# Fitting a minibinder to a Leeuwenhoekiella response regulator

How does a small protein grip a greasy patch bordered by positive charge? This site, on a two-component response regulator from Leeuwenhoekiella, mixes nonpolar side chains with lysines, which offer both a charged tip and a hydrocarbon stalk. The 63-residue binder meets it with two helices. All structures and binding outcomes here are computed, not measured.

Target sequence: MNLKPIKVMLVDDQKMANFITRKLIEVTGFSTEVVDYTVPQEALLDLSNTNPDLIFLDLNMPEVNGWQFLEVLTEKQNQTQVVIVTSSTSIHDKEKAQKYAQVIDFLEKPLTKNTILSLKSKLDLAG

Starting binder: SKEEAIEKMLKIIFIYMEKFKKIQKREKNGKLSKEEAERKQDRIMEEFDRQIEEVKKEAEENN

Here is the predicted structure of the unmutated complex.
């Protein structure tokens, strides 16, 4: 039986959003190894050290938005699976997310227990 | 029960999400400075942690 924990990286410029998402992840038992970043450039620099299994990525961030973050992942040939978590739910954003194969889901804030737990089956199957 | 404790903690998370939204709205509307909003957010995070720990402690005592 596999006991390896899921490593989660959170990238959101709002520290309260990271705080809430981390607590939800912990309370639901989804992961006990969570790192978070309010500066997406720092998250990108730390990828090789953190080596996350899953990235929760906000779209609307200043300077480096979520789309630019995804493009840098592609340039680095980093295939870490991503779930987009955003308060912006335009149809165009959802369609755009589909062009990134490493994006396994597109979720609207606020997250719920059920949406967090549903990711486990998607991650296992993709990995 | 463990399930009851998890449900209580999820309710606390939801309540504190609403408090966070109110602070952001007041900052966006100019009723709070950036520094005031940050101090309120820090206080809210501390309150949250205390309430979560209380629920965990209560659940352990009832087992």
């Amino acid at each position: 039986m596999n006991l390896k924990p899921i490593k989660v990286m959170l990238v959101d410029d709002q520290k309260m959003a990271n705080f809430i998402t981390r607590k939800l992840i912990e309370v639901t038992g989804f992961s006990t190894e969570v790192v978070d970043y309010t500066v997406p450039q720092e998250a990108l620099l730390d990828l090789s050290n953190t080596n996350p299994d899953l990235i929760f990525l906000d779209l609307n961030m200043p300077e480096v938005n979520g789309w630019q973050f995804l493009e840098v992942l592609t340039e680095k040939q980093n295939q870490t699976q991503v779930v987009i978590v955003t308060s912006s739910t335009s149809i165009h954003d959802k369609e755009k997310a589909q062009k990134y194969a490493q994006v396994i889901d597109f979720l609207e804030k606020p997250l719920t227990k059920n949406t967090i737990l549903s990711l486990k089956s998607k991650l296992d199957l993709a990995g | 029960s463990k399930e009851e404790a998890i449900e209580k903690m999820l309710k606390i998370i939801f309540i504190y999400m609403e408090k966070f939204k109110k602070i952001q709205k007041r900052e966006k509307n100019g009723k709070l400075s950036k520094e005031e909003a940050e101090r309120k957010q820090d206080r809210i995070m501390e309150e949250f942690d205390r309430q979560i720990e209380e629920v965990k402690k209560e659940a352990e005592e009832n087992n």

Each round makes substitutions in the parent sequence, the best binder so far, and is compared with it.

## The middle of the first helix

What does I6L+I13W+Q41M do to the interaction with the target? It is predicted to loosen it greatly, and the parent sequence stays. Originally, binder I13 nestles against target K23, L24 and V27, while binder I6 grazes target V27 and binder Q41 meets target M16. The variant has no reliable modelled placement. Tryptophan may be too bulky for position 13, but the three substitutions cannot be judged separately.

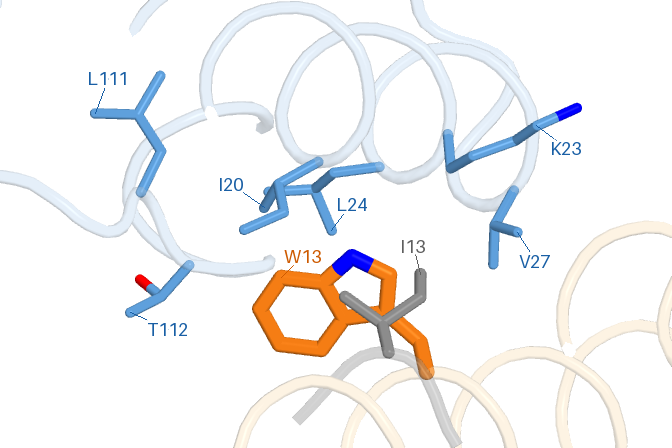
I13W is shown with target I20, K23, L24, V27, L111 and T112, with the old side chain gray, the new one orange and target residues blue. The close-ups each come from a single predicted structure, whose polar contacts are dashed; the discussion ignores those that don't recur across predictions.

Does I13L improve affinity for the target? No, predicted affinity drops, so isoleucine stays. Leucine keeps the contact with target L24 but loses K23 and V27, and the hydrogen bond from binder Q24 to target Q14 also disappears. These isomers differ in where they branch, which suggests that shape matters here as well as greasiness.

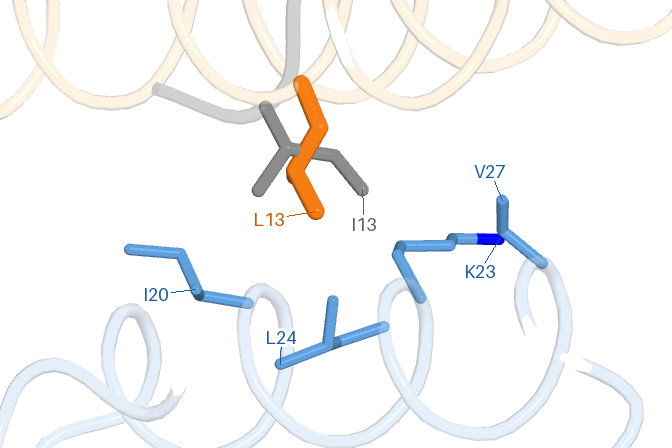
I13L is shown with target I20, K23, L24 and V27.

## The second helix and the connecting loop

Suppose K56Y is swapped in: is that an upgrade? No, it is a predicted downgrade and is discarded. Neither lysine nor tyrosine at this position in the binder's second helix holds a lasting contact with the target, so the contacts leave the loss unexplained.

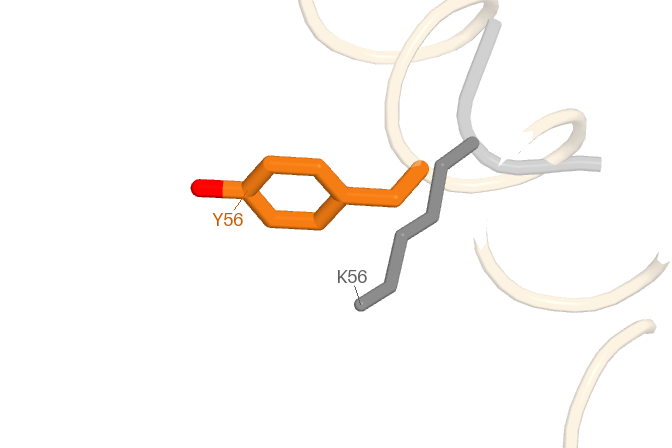
K56Y is shown, with no target residue near enough to draw.

Would you expect S33T to help the binder engage the target? Modelled engagement seems unaffected, and serine is retained. Position 33 lies in the binder's loop, where neither small hydroxyl side chain makes steady contact with the target.

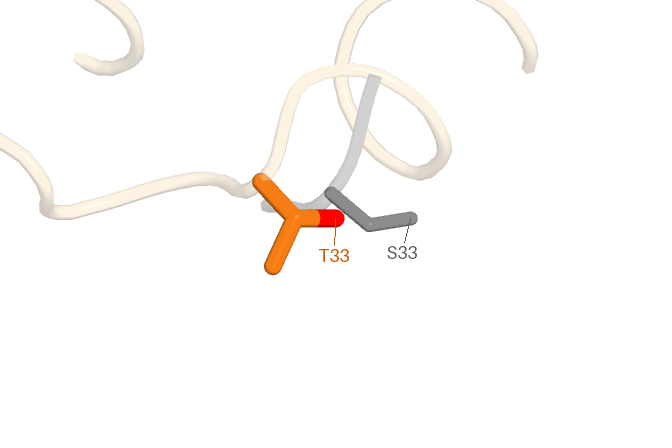
S33T is shown without target residues, as none lies close by.

What is the binding outcome of F48W? A large predicted reduction, which leaves the parent sequence in place. Binder F48, in the second helix, rests against target F19 and K23. With tryptophan, the complex can no longer be modelled with confidence. A likely reason is that the larger double ring does not fit the space available.

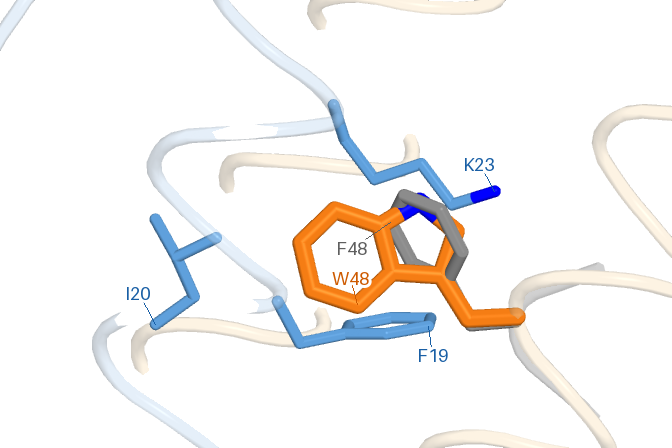
F48W is shown with target F19, I20 and K23.

## Along the hydrophobic patch

True or false: I13T+F20Y+Q24E makes this a weaker binder? True, it is predicted to be far weaker, and the set is dropped. In the parent sequence, binder I13 touches target K23, L24 and V27, binder F20 touches target M16, and binder Q24 hydrogen-bonds to target Q14. The variant finds no dependable binding position. Adding hydroxyls and a charge along a largely nonpolar face may be costly, though no single substitution can be blamed.

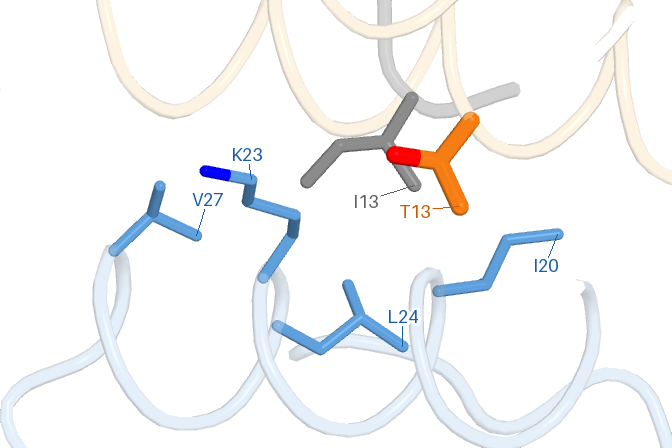
I13T is shown with target I20, K23, L24 and V27.

What does Q41V do to the interaction? Nothing notable: the modelled interaction holds, and glutamine stays. Both side chains lie against target M16 from the binder's second helix, so this contact apparently has no need of the glutamine amide.

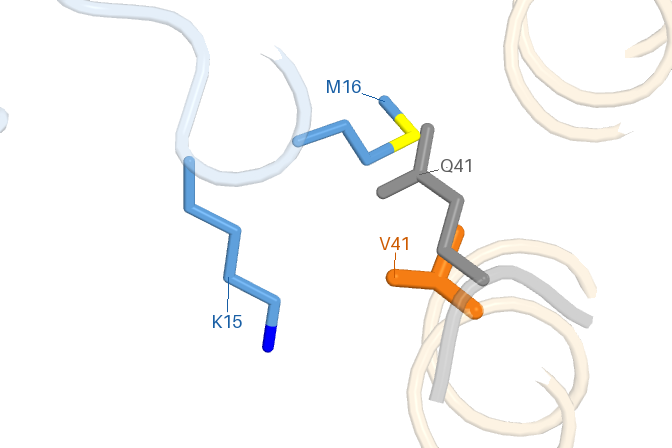
Q41V is shown with target K15 and M16.

Could you tell me whether I6K+L10F+Y16A improves affinity? Yes, predicted affinity improves, and this becomes the parent sequence. Binder L10 reaches target V27 and K113, whereas F10 also covers L24 and T28. Binder K6 settles against target V27, which I6 only skims, presumably using its hydrocarbon stalk. Binder position 16 just brushes target I20 as either tyrosine or alanine.

Elsewhere, binder I13 gains target I20 and binder I52 gains target K23. Binder F48 loses target K23, and binder Q24 loses its hydrogen bond to target Q14. The broader reach of the F10 ring is a plausible source of the gain, but the credit belongs to the trio.

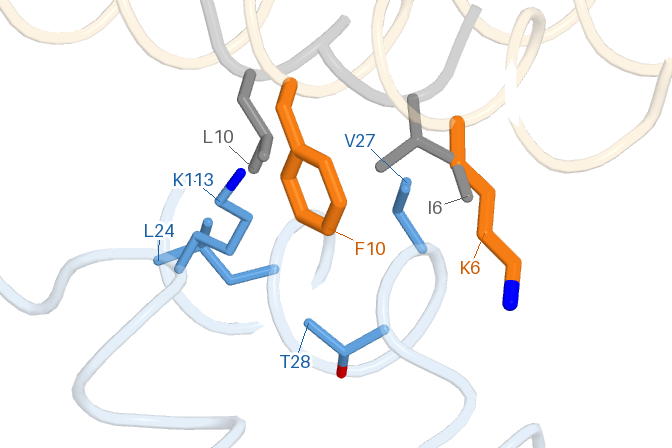
L10F and I6K are shown with target L24, V27, T28 and K113.

## Charged and nonpolar contacts on both helices

Would swapping in D42N be an upgrade? No, the prediction is more of a wash, and aspartate is kept. Binder D42 forms a salt bridge with target K15, which neutral asparagine scarcely reaches. The bridge seems to add little, perhaps because water competes for charges at the rim of an interface.

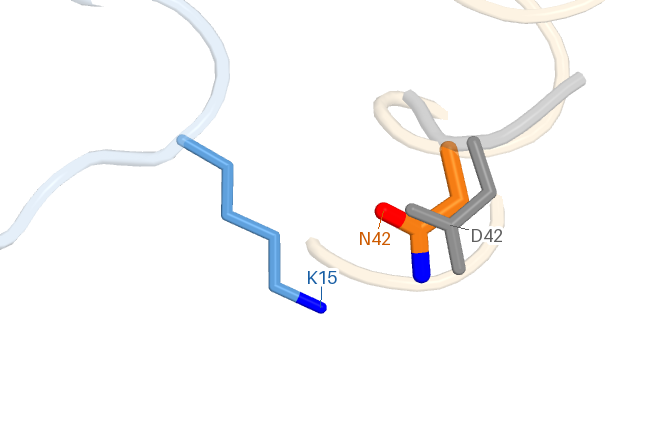
D42N is shown with target K15.

Should M9L+M17T+Q41V help the binder engage the target? Predicted engagement is about the same, so the parent sequence stands. Binder L9 meets target V27 just as methionine does. The shorter binder T17 keeps target P110 but gives up I20, while binder V41 touches target K15 as well as M16. Each change may be minor, or gains and losses may cancel.

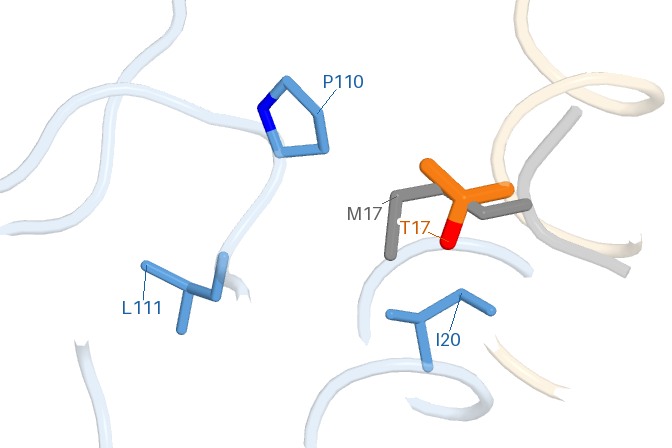
M17T is shown with target I20, P110 and L111.

What is the binding outcome of F20V? A predicted reduction, so phenylalanine remains. In the current parent sequence, binder F20 spans target M16, F19 and I20, but valine reaches only M16. This part of the patch appears to need a side chain large enough to cover it.

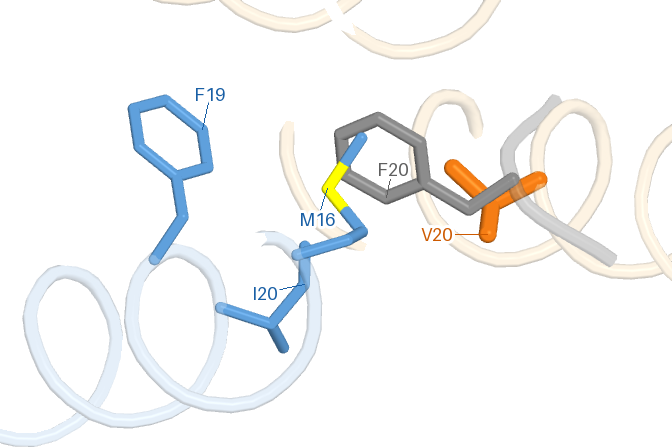
F20V is shown with target M16, F19 and I20.

True or false: F10D weakens binding? True, predicted binding is far weaker, and the substitution is rejected. Binder F10 lies across target L24, V27, T28 and K113, whereas the aspartate variant yields no trustworthy arrangement. Despite the nearby lysine, a short carboxylate probably pays heavily to shed water among nonpolar groups, and it cannot replace the ring's surface.

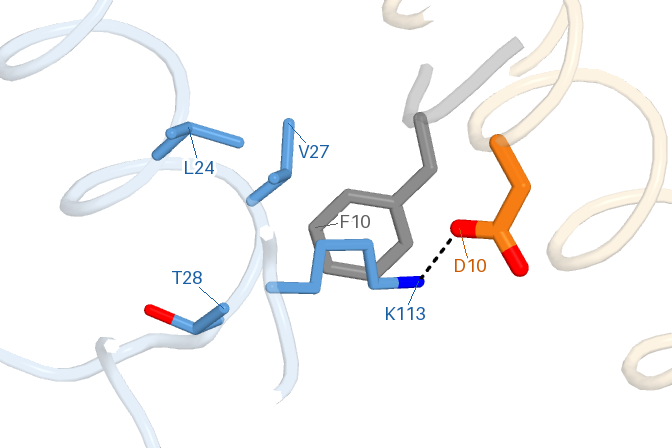
F10D is shown with target L24, V27, T28 and K113.

What does M17I do to the interaction? The predicted interaction holds, and methionine stays. Isoleucine preserves the contacts with target I20 and P110, and binder K21 gains one with P110, to no clear benefit. Either nonpolar shape seems to suit this spot in the first helix.

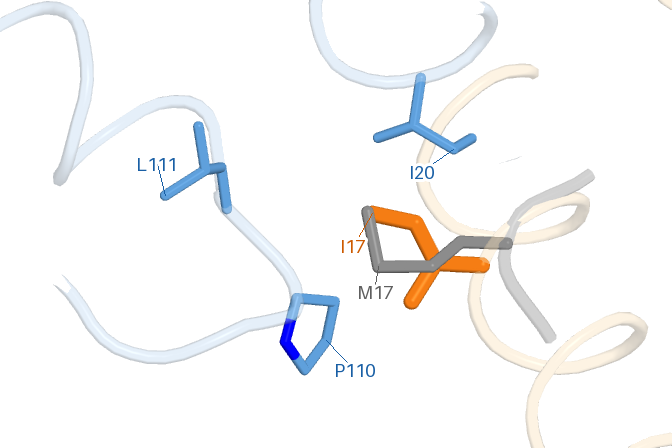
M17I is shown with target I20, P110 and L111.

## Around target F19 and the flanking lysines

Does F48V improve affinity for the target? Yes, predicted affinity rises, and V48 joins the parent sequence. By now binder F48 touches only target F19, and valine does the same, so the contacts alone do not explain the gain. Together with the tryptophan result, it suggests a cramped position where a compact side chain lets the helices sit more comfortably.

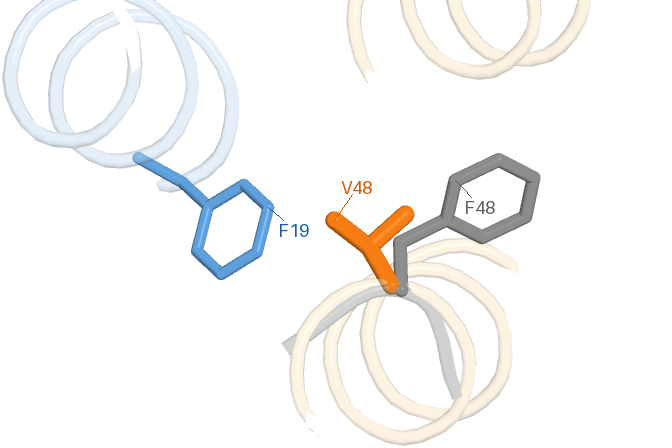
F48V is shown with target F19.

Suppose E7Q+F10E+M45V goes in: is that an upgrade? No, it is a predicted downgrade and is not carried forward. Binder Q7 loses the salt bridge that E7 makes with target K113, although binder E3 forms one instead. Binder E10 touches target K113 and hydrogen-bonds to its backbone, but abandons L24, V27 and T28.

Binder V45 keeps target M16 and F19 while losing K15. Binder Q24 and D49 also slip off target M16 and F19, respectively. Lost nonpolar coverage probably outweighs the new polar bonds, in line with F10D, though this round does not isolate position 10.

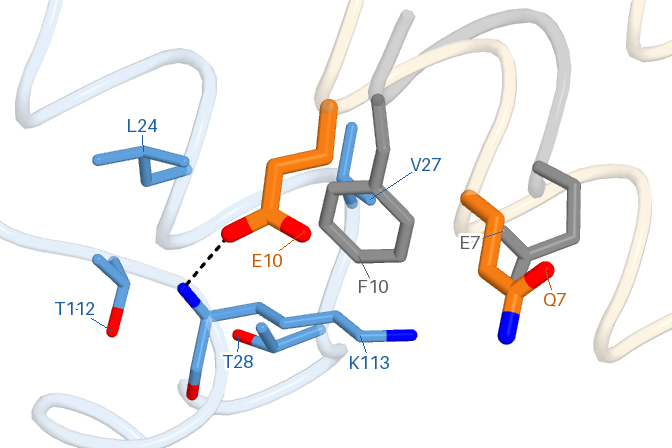
F10E and E7Q are shown with target L24, V27, T28, T112 and K113.

Would you expect E18L to help engagement? In the prediction it makes no real difference, and glutamate is retained. Neither residue at this position in the binder's first helix keeps in touch with the target, so the added hydrocarbon apparently has nothing there to cover.

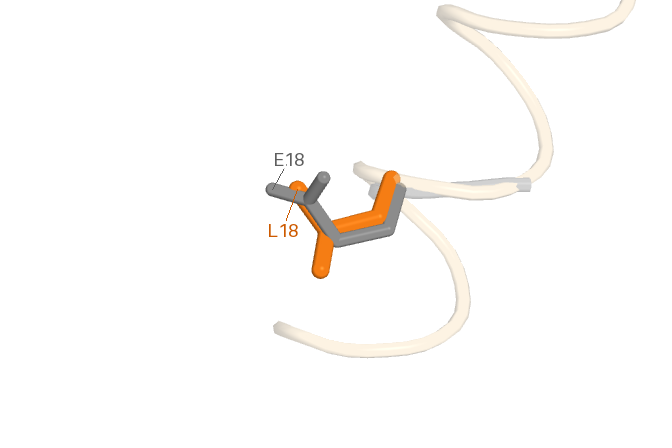
E18L is shown, with no target residue in drawing range.

What is the binding outcome of M9L+D42N+I52F? No meaningful shift is predicted, and the parent sequence is unchanged. Binder I52 touches target K23, while F52 extends to E26 and V27, and binder K56 gains a salt bridge with target E26. Binder L9 maintains the contact with target V27. However, binder N42 forfeits the bridge to target K15, and binder M45 loses target M16. New contacts need not bring a net gain.

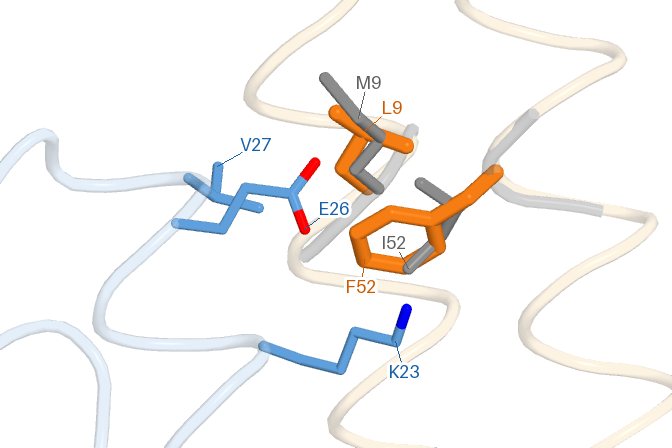
I52F and M9L are shown with target K23, E26 and V27.

## The interface as a whole

The best design carries I6K+L10F+Y16A+F48V. It is predicted to bind far better than the starting binder, with a confidently modelled interface.

Final binder: SKEEAKEKMFKIIFIAMEKFKKIQKREKNGKLSKEEAERKQDRIMEEVDRQIEEVKKEAEENN

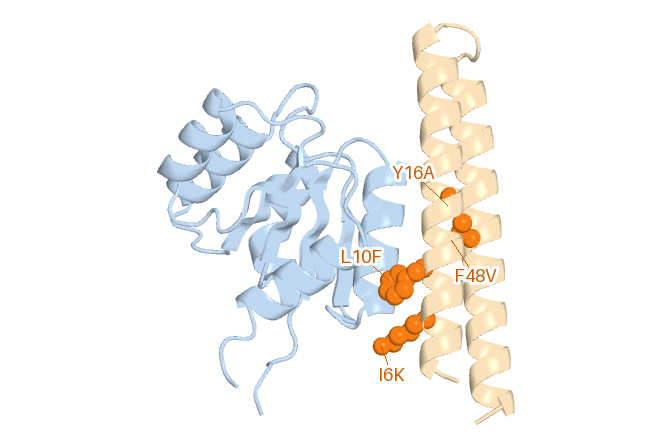
The final complex shows the target in pale blue and the binder in pale orange, with side chains that differ from the start as orange spheres.

What does this target want from a binder? The predictions favor well-fitted nonpolar coverage from the first helix: phenylalanine at binder position 10 over target L24, V27, T28 and K113, isoleucine at 13 against target I20, K23 and L24, and phenylalanine at 20 across target M16, F19 and I20. On the second helix, they favor compact valine at binder position 48 beside target F19, with binder M45 and I52 adding to the covered surface. Binder position 17 accepts methionine or isoleucine, and 41 accepts glutamine or valine.

Polar contacts line the edges. Binder E7, D42 and D49 pair with target K113, K15 and K23, respectively, and binder Q24 again hydrogen-bonds to target Q14 in the final model. Only the D42 bridge is tested alone, and it appears dispensable.

The predictions argue against an acidic residue at binder position 10, leucine at 13, shrinking 20 to valine and enlarging 48 to tryptophan. They show no benefit from the single substitutions made away from the target.